# Side-chain replacements in a nanobody against a DinB-like protein

The target is a DinB-like domain-containing protein from Mucilaginibacter, and the sequence used here may be a single domain of it. The binding site is mostly helical, with a few loop residues, and mixes many acidic side chains with a hydrophobic patch.

Target sequence: MIQSSLTHRLKDQHRAITPIIIKLNDRQIQQHVIRGKWSIHEHIAHLAKYQPVFIDRVRKILLMDNPEFEKYSAEDDDGFEIYCAFTTYELLKKISTDREVIYNLVTKLSPDKLDRKGSHPQYGKLDILEWTEFFLLHEAHHLFAIFQLTHSII

Starting nanobody (VHH) sequence: QVQLVESGGGMVQPGGSLRLSCAASGFTLIDYNMHWVRRAPGKGPEWVSTIDARSGKTSYADSVEGRFTISRDNAKNTLYLQMNSLKPEDTALYYCAKVEKLKRGLFSVYWGQGTQVTVSS

The predicted pose of the binder on its target:
Amino acid sequence: MIQSSLTHRLKDQHRAITPIIIKLNDRQIQQHVIRGKWSIHEHIAHLAKYQPVFIDRVRKILLMDNPEFEKYSAEDDDGFEIYCAFTTYELLKKISTDREVIYNLVTKLSPDKLDRKGSHPQYGKLDILEWTEFFLLHEAHHLFAIFQLTHSII
Amino acid sequence: QVQLVESGGGMVQPGGSLRLSCAASGFTLIDYNMHWVRRAPGKGPEWVSTIDARSGKTSYADSVEGRFTISRDNAKNTLYLQMNSLKPEDTALYYCAKVEKLKRGLFSVYWGQGTQVTVSS
């Protein structure tokens, strides 16, 4: 049984990006406000690239008995560089499209599939609902970082 | 002047193979990370594969790993993508890309015009 809070966040939480950045232009979104830290655009690119990573992890949990996953790092993900080169509009569209895939993938699982587990290198064995909570919390962390950056732009 | 020209696309049945080429001019291909990116109808761009500049180390999106192989011929300054076991979901316009990191973390991308791959029965 999937809690309604989780399904609502999964469906809509990513939609918070647009109102947070709505008054900024492309230059401001791409600005590195803090030296050595990501721009708003890079946070959005990371969120966009992380969705395929999550989809793959869920699919592997469904196919394999307790797969073991490696730690994900954007710095080690060669695809992150190219995602950073996409426009913010393209990234937001990709996030929305992949979220529909994620929503359907998770919410249409039978109850016996929800008990399947995969091992996170830091957090241990997690079932699909726990992986989905982790996914949403990771997204929320980056949404807050984006919010902080919008209030630091000159 | 940087120029990238993709070729080798076409129509193929599921399970078939195609080899894409990307002829590069205006720069030395081995000096830059090179990428394949695809754009499917109604979808945004999707990273497919990267070959690291000097080392030649390769990486792939999970959706294509084991089926696609990126390679290069440095003497011809040409990038390749061998696509095997093609599926209908691989239908897309395929681009090669050179990404240049500008100061302050900005990025500039150079694309070709793309080559169409259509996988249908």
């Amino acid at each position: 049984m999937i809690q309604s809070s989780l399904t609502h966040r999964l469906k809509d939480q990513h939609r918070a990006i647009t109102p947070i950045i709505i008054k900024l232009n492309d230059r401001q979104i791409q600005q590195h406000v803090i030296r050595g830290k990501w721009s708003i655009h890079e946070h959005i690119a990371h969120l966009a690239k992380y969705q395929p990573v999550f989809i793959d992890r869920v699919r592997k949990i469904l196919l394999m008995d307790n797969p073991e996953f490696e730690k994900y790092s954007a710095e080690d993900d060669d695809g992150f560089e190219i995602y950073c080169a996409f426009t913010t509009y393209e990234l937001l569209k990709k996030i929305s499209t992949d979220r529909e895939v994620i929503y359907n993938l998770v919410t249409k699982l039978s109850p016996d599939k929800l008990d399947r587990k995969g091992s996170h290198p830091q957090y241990g064995k997690l079932d699909i609902l726990e992986w989905t909570e982790f996914f949403l919390l990771h997204e929320a962390h980056h949404l807050f970082a984006i919010f902080q950056l919008t209030h630091s732009i000159i | 002047q940087v120029q990238l020209v993709e070729s080798g696309g076409g129509m193929v049945q599921p399970g078939g193979s195609l080899r894409l080429s990307c002829a590069a001019s205006g720069f030395t291909l081995i000096d830059y990370n090179m990428h394949w990116v695809r754009r499917a109808p109604g979808k945004g761009p999707e990273w497919v594969s990267t070959i690291d500049a000097r080392s030649g180390k390769t990486s792939y999106a999970d959706s294509v790993e084991g089926r696609f192989t990126i390679s290069r011929d440095n003497a011809k300054n040409t990038l390749y993508l061998q696509m095997n076991s093609l599926k209908p979901e691989d239908t897309a316009l395929y681009y090669c890309a050179k990404v240049e990191k500008l100061k302050r973390g900005l990025f500039s991308v150079y694309w070709g015009q793309g080559t169409q791959v259509t996988v249908s029965s």

Residues are numbered sequentially along each chain, not by an antibody scheme. All structures and effects on binding come from computer modelling, not from measurement.

In the starting design, the nanobody's framework residues Val37, Pro45, Trp47 and Trp111 cover the hydrophobic patch around target Ile82, Tyr83 and Phe86, and its Arg39 forms a salt bridge with target Glu90. From the complementarity-determining regions (CDRs), His35 hydrogen-bonds to target Glu81 and Ser59 to target Asp78. Each variant is made from, and compared with, the best design so far, called the parent.

1. Thr50 to Asn, in CDR2, is predicted to be neutral. Both small polar side chains rest against target Asp78, so asparagine appears to do the same job as threonine. Nanobody Asn33 also comes into contact with target Glu81, without evident benefit, and Thr50 stays.

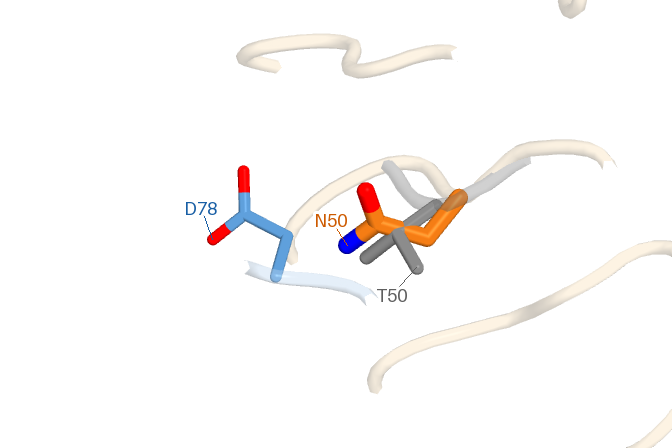
Thr50 to Asn beside target Asp78, with the old side chain in gray, the new one in orange and the target in blue. Here and below, any dashes link polar atoms that lie close in one sampled model; only those that persist from model to model count as bonds in the text.

2. Asn33 to Asp, in CDR1, is computed to be unfavorable. Asparagine only grazes target Glu81, whereas aspartate, of nearly the same shape, puts a negative charge near both Asp78 and Glu81 of the target. Nanobody His35 also loses its hydrogen bond and packing with Glu81. Repulsion between carboxylates probably outweighs a new contact from nanobody Lys101 to that glutamate, and the parent is kept.

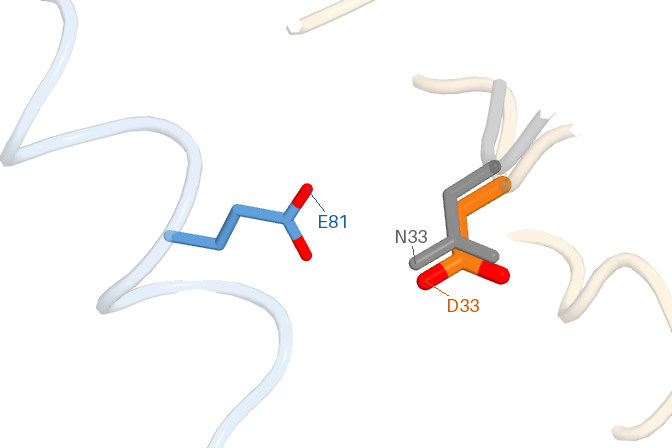
Asn33 to Asp, shown with target Glu81.

3. Arg104 to Tyr, in CDR3, leaves predicted affinity about the same. The backbone of Arg104 hydrogen-bonds to target His32, while tyrosine merely brushes target His32 and Arg35. That bond therefore seems to contribute little here. The replacement is not carried forward.

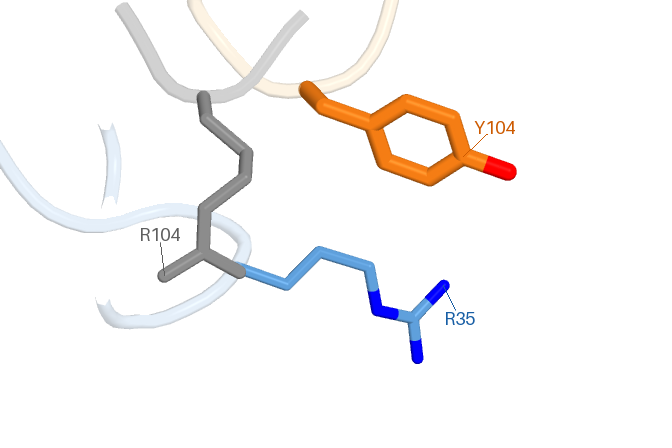
Arg104 to Tyr near target Arg35, with the old nanobody superimposed on the new pose.

4. His35 to Lys, in CDR1, is predicted to be strongly deleterious. In the parent, histidine hydrogen-bonds to target Glu81 and lies against both it and Ile82. The variant cannot be placed reliably on the target, so the contacts of lysine are unknown. A flexible chain may be a poor substitute for the compact polar ring, even with a charge that complements the surface. His35 is retained.

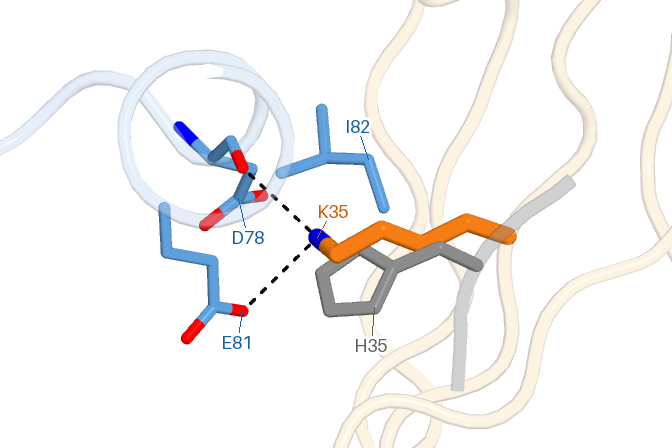
His35 to Lys, shown with target Asp78, Glu81 and Ile82.

5. Leu106 to Ile, in CDR3, is predicted to be harmless but brings no gain. Leucine scarcely reaches target His32; isoleucine settles against it, while the backbone of nanobody Arg104 loses its hydrogen bond to the same histidine. These changes may offset each other, or both may be minor. The parent is unchanged.

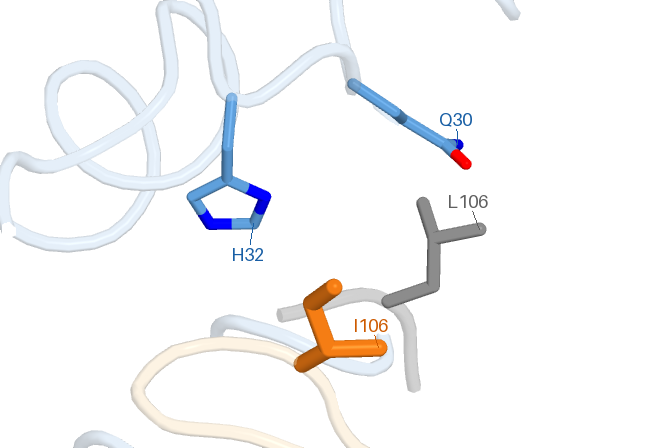
Leu106 to Ile, with target Gln30 and His32.

6. Val99 to Ser, in CDR3, is predicted to stabilize the complex. Valine presents a nonpolar surface to target Glu81 and Ile82, and serine exchanges this packing for a hydrogen bond to Glu81. A hydroxyl is plausibly the better neighbor for a carboxylate. Elsewhere, nanobody Lys101 gains a salt bridge with target Glu75, which may also contribute, and the backbone bond from Arg104 to target His32 is lost. This variant becomes the parent.

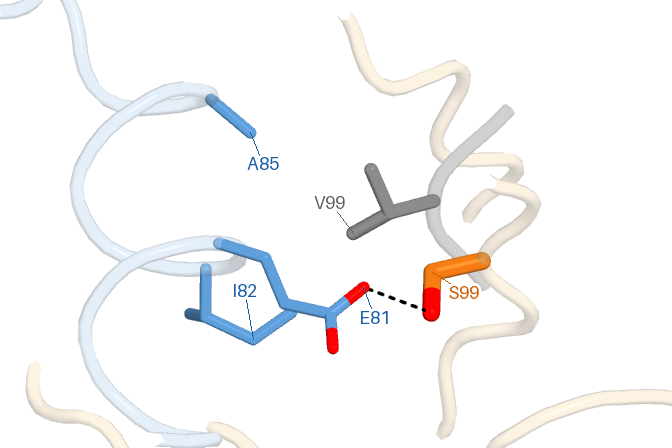
Val99 to Ser, with target Glu81, Ile82 and Ala85.

7. With Leu106 to Gly, in CDR3, predicted affinity rises. Leucine makes only glancing contact with target His32 and Glu42, whereas the glycine backbone hydrogen-bonds to Glu42. Glycine has no side chain and allows backbone angles that other residues disfavor, so it may let the loop approach in a way that neither leucine nor isoleucine permits. Gly106 joins Ser99 in the parent.

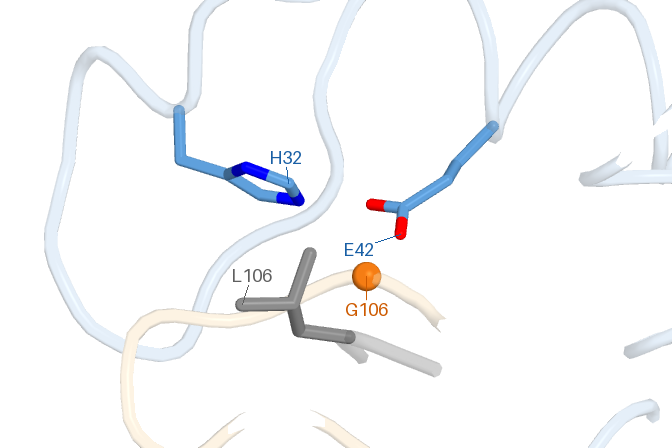
Leu106 to Gly, with target His32 and Glu42.

8. Asp52 to Arg, in CDR2, is computed to be favorable. Aspartate has no persistent contact with the target. The longer arginine lies against target Asp78, forms a salt bridge with it and hydrogen-bonds to the backbone of target Asp76. Its reach and positive charge probably both matter along this acidic stretch. Arg52 is carried forward.

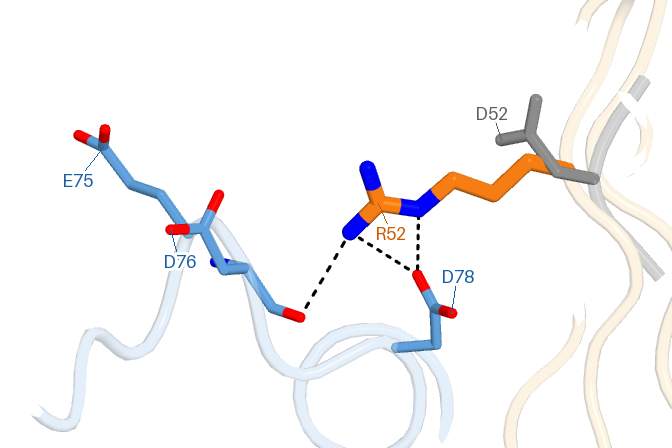
Asp52 to Arg, with target Glu75, Asp76 and Asp78.

9. Gly105 to Ser, in CDR3, makes little difference to predicted affinity. Glycine only skims target His32 and Glu42, while serine packs against His32 and hydrogen-bonds to the backbone of target Gly36. However, the neighboring nanobody residue Gly106 loses the backbone hydrogen bonds that it makes to His32 and Glu42 in this parent. The loop seems to trade one set of interactions for another, and Gly105 stays.

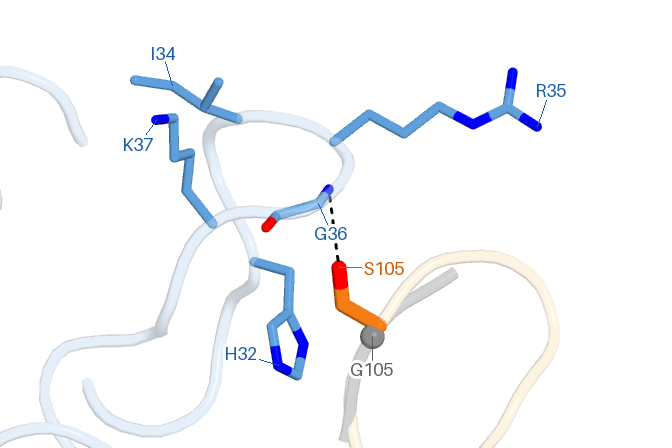
Gly105 to Ser, with target His32, Ile34, Arg35, Gly36 and Lys37.

10. With His35 to Leu, in CDR1, predicted affinity falls sharply. Histidine in this parent contacts target Glu81 and Ile82, but leucine keeps only Ile82, and added packing on that residue by nanobody Val109 and Trp111 does not compensate. Together with the lysine variant, this suggests that the position needs the shape and polarity of the imidazole ring, which neither charge nor hydrophobicity alone supplies. The parent keeps histidine.

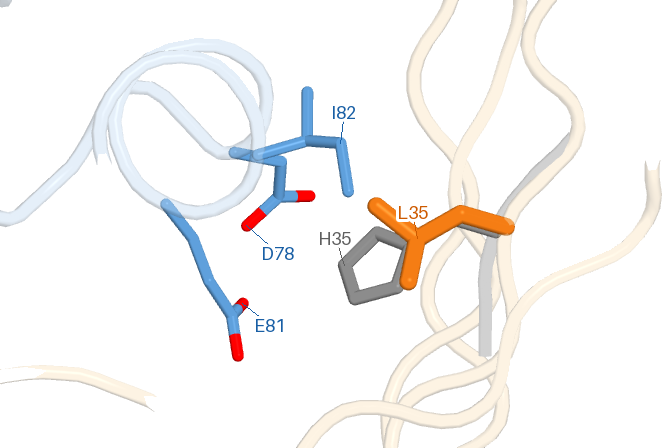
His35 to Leu, shown with target Asp78, Glu81 and Ile82.

11. Lys103 to Gln, in CDR3, is predicted to be neutral. Neither side chain engages the target consistently, which may explain why removing a positive charge costs nothing apparent despite the acidic site. The replacement is not adopted.

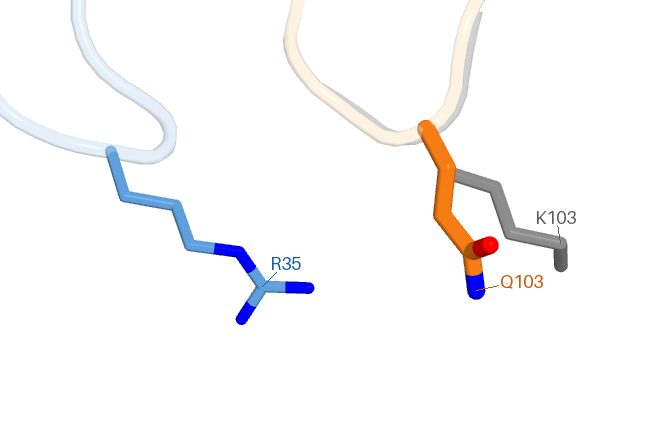
Lys103 to Gln, shown with target Arg35.

12. Ser55 to Thr, in CDR2, is predicted to be harmless. Both residues lack a lasting contact with the target, so the added methyl group presumably has nothing to pack against or disturb at the interface. Ser55 stays.

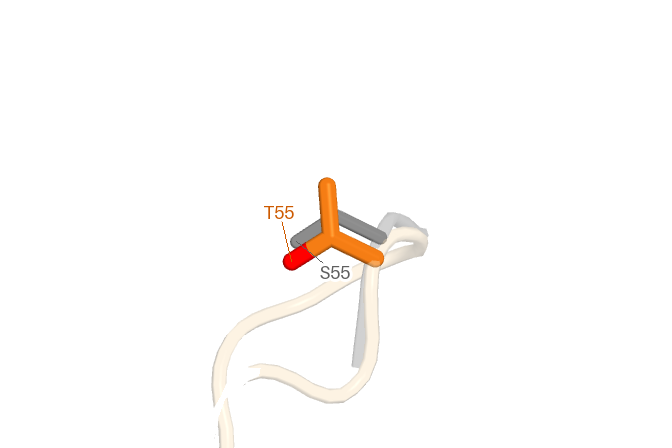
Ser55 to Thr, with no target residue close enough to be drawn.

13. Arg104 to Tyr, now in a parent carrying Arg52, Ser99 and Gly106, is again predicted to be neutral. Here arginine lies at the fringe of target His32 and Gly36, and tyrosine rests against target Arg35. A similar outcome in both backgrounds suggests that this CDR3 side chain is peripheral. The parent remains as it is.

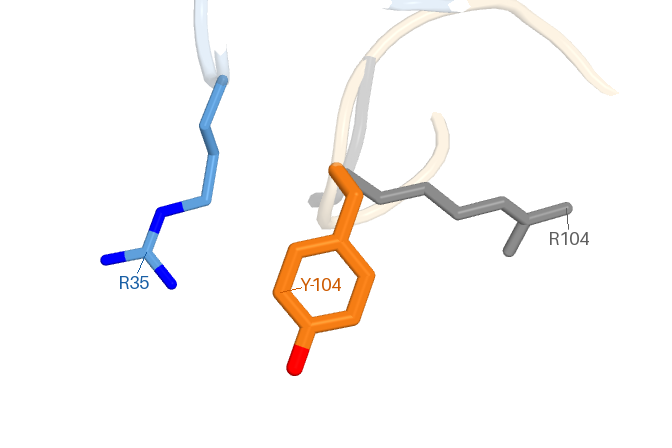
Arg104 to Tyr, shown with target Arg35.

14. Thr50 to Tyr, in CDR2, is predicted to destabilize the complex. Tyrosine still contacts target Asp78, but nanobody Trp47 loses its contact with that residue, and nanobody Asp62 no longer packs against target Asp56. New contacts form from nanobody Phe107 to target Phe80 and from nanobody Trp111 to target Ile82. Since asparagine is tolerated here, the likely cause is the bulk of the ring, which may shift the surrounding interface. Thr50 is retained.

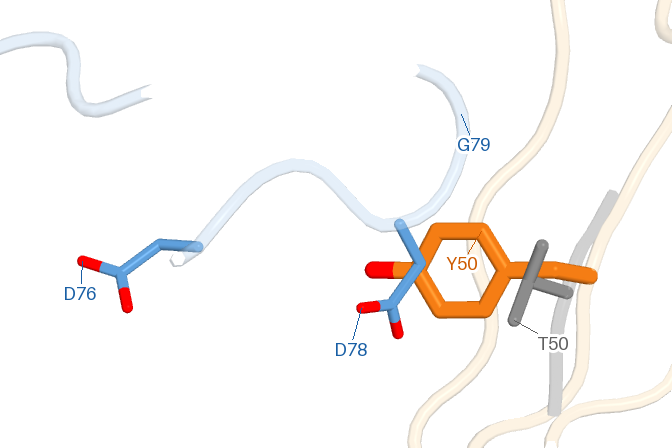
Thr50 to Tyr, with target Asp76, Asp78 and Gly79.

15. Phe107 to Arg, in CDR3, leaves predicted affinity essentially unchanged. Arginine preserves the packing of phenylalanine against target Glu81 and Cys84 and adds salt bridges with target Glu42 and Glu75. Nanobody Ser99 gains packing on Glu81, but nanobody His35, Trp47 and Asp62 lose theirs with target Glu81, Tyr83 and Asp56, respectively. These losses may cancel the value of the salt bridges, and Phe107 stays.

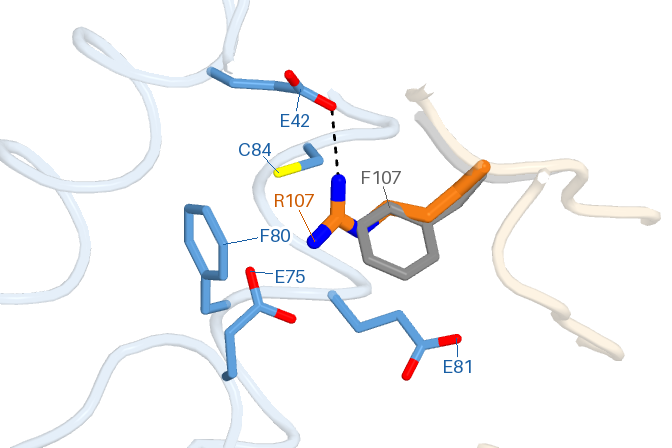
Phe107 to Arg, with target Glu42, Glu75, Phe80, Glu81 and Cys84.

The best design of the series combines Asp52 to Arg, Val99 to Ser and Leu106 to Gly. Its predicted binding is far more favorable than that of the starting design, and its interface is modelled with confidence.

Final nanobody sequence: QVQLVESGGGMVQPGGSLRLSCAASGFTLIDYNMHWVRRAPGKGPEWVSTIRARSGKTSYADSVEGRFTISRDNAKNTLYLQMNSLKPEDTALYYCAKSEKLKRGGFSVYWGQGTQVTVSS

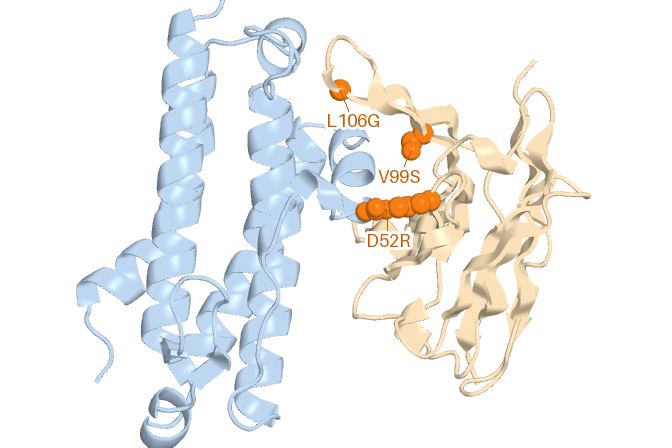
The final complex, with the target in pale blue, the nanobody in pale orange and the side chains that differ from the start as orange spheres.

Against this target, the predictions favor hydrophobic packing bordered by well-placed partners for the acidic residues. Nanobody Val37, Pro45 and Trp47 cover the patch at target Ile82, Tyr83 and Phe86, Val109 meets target Ala85, and Arg39 pairs with target Glu90, although no variant tests these positions. Target Glu81 is best served by histidine at nanobody position 35, with small, uncharged hydrogen-bond donors at 33 and 99. Target Asp78 is best matched by a long, positive side chain at nanobody position 52 and a small one at 50, alongside the hydrogen bond from Ser59. In CDR3, glycine is favored at 106, where the backbone bonds to target His32 and Glu42, and either phenylalanine or arginine at 107 can cover target Glu81 and Cys84.

The predictions disfavor a negative charge at nanobody position 33, a bulky ring at 50 and, most strongly, lysine or leucine in place of His35. They are indifferent to the replacements tried at 55, 103, 104 and 105. A new hydrogen bond or salt bridge does not always raise predicted affinity, so each should be weighed against the contacts it displaces.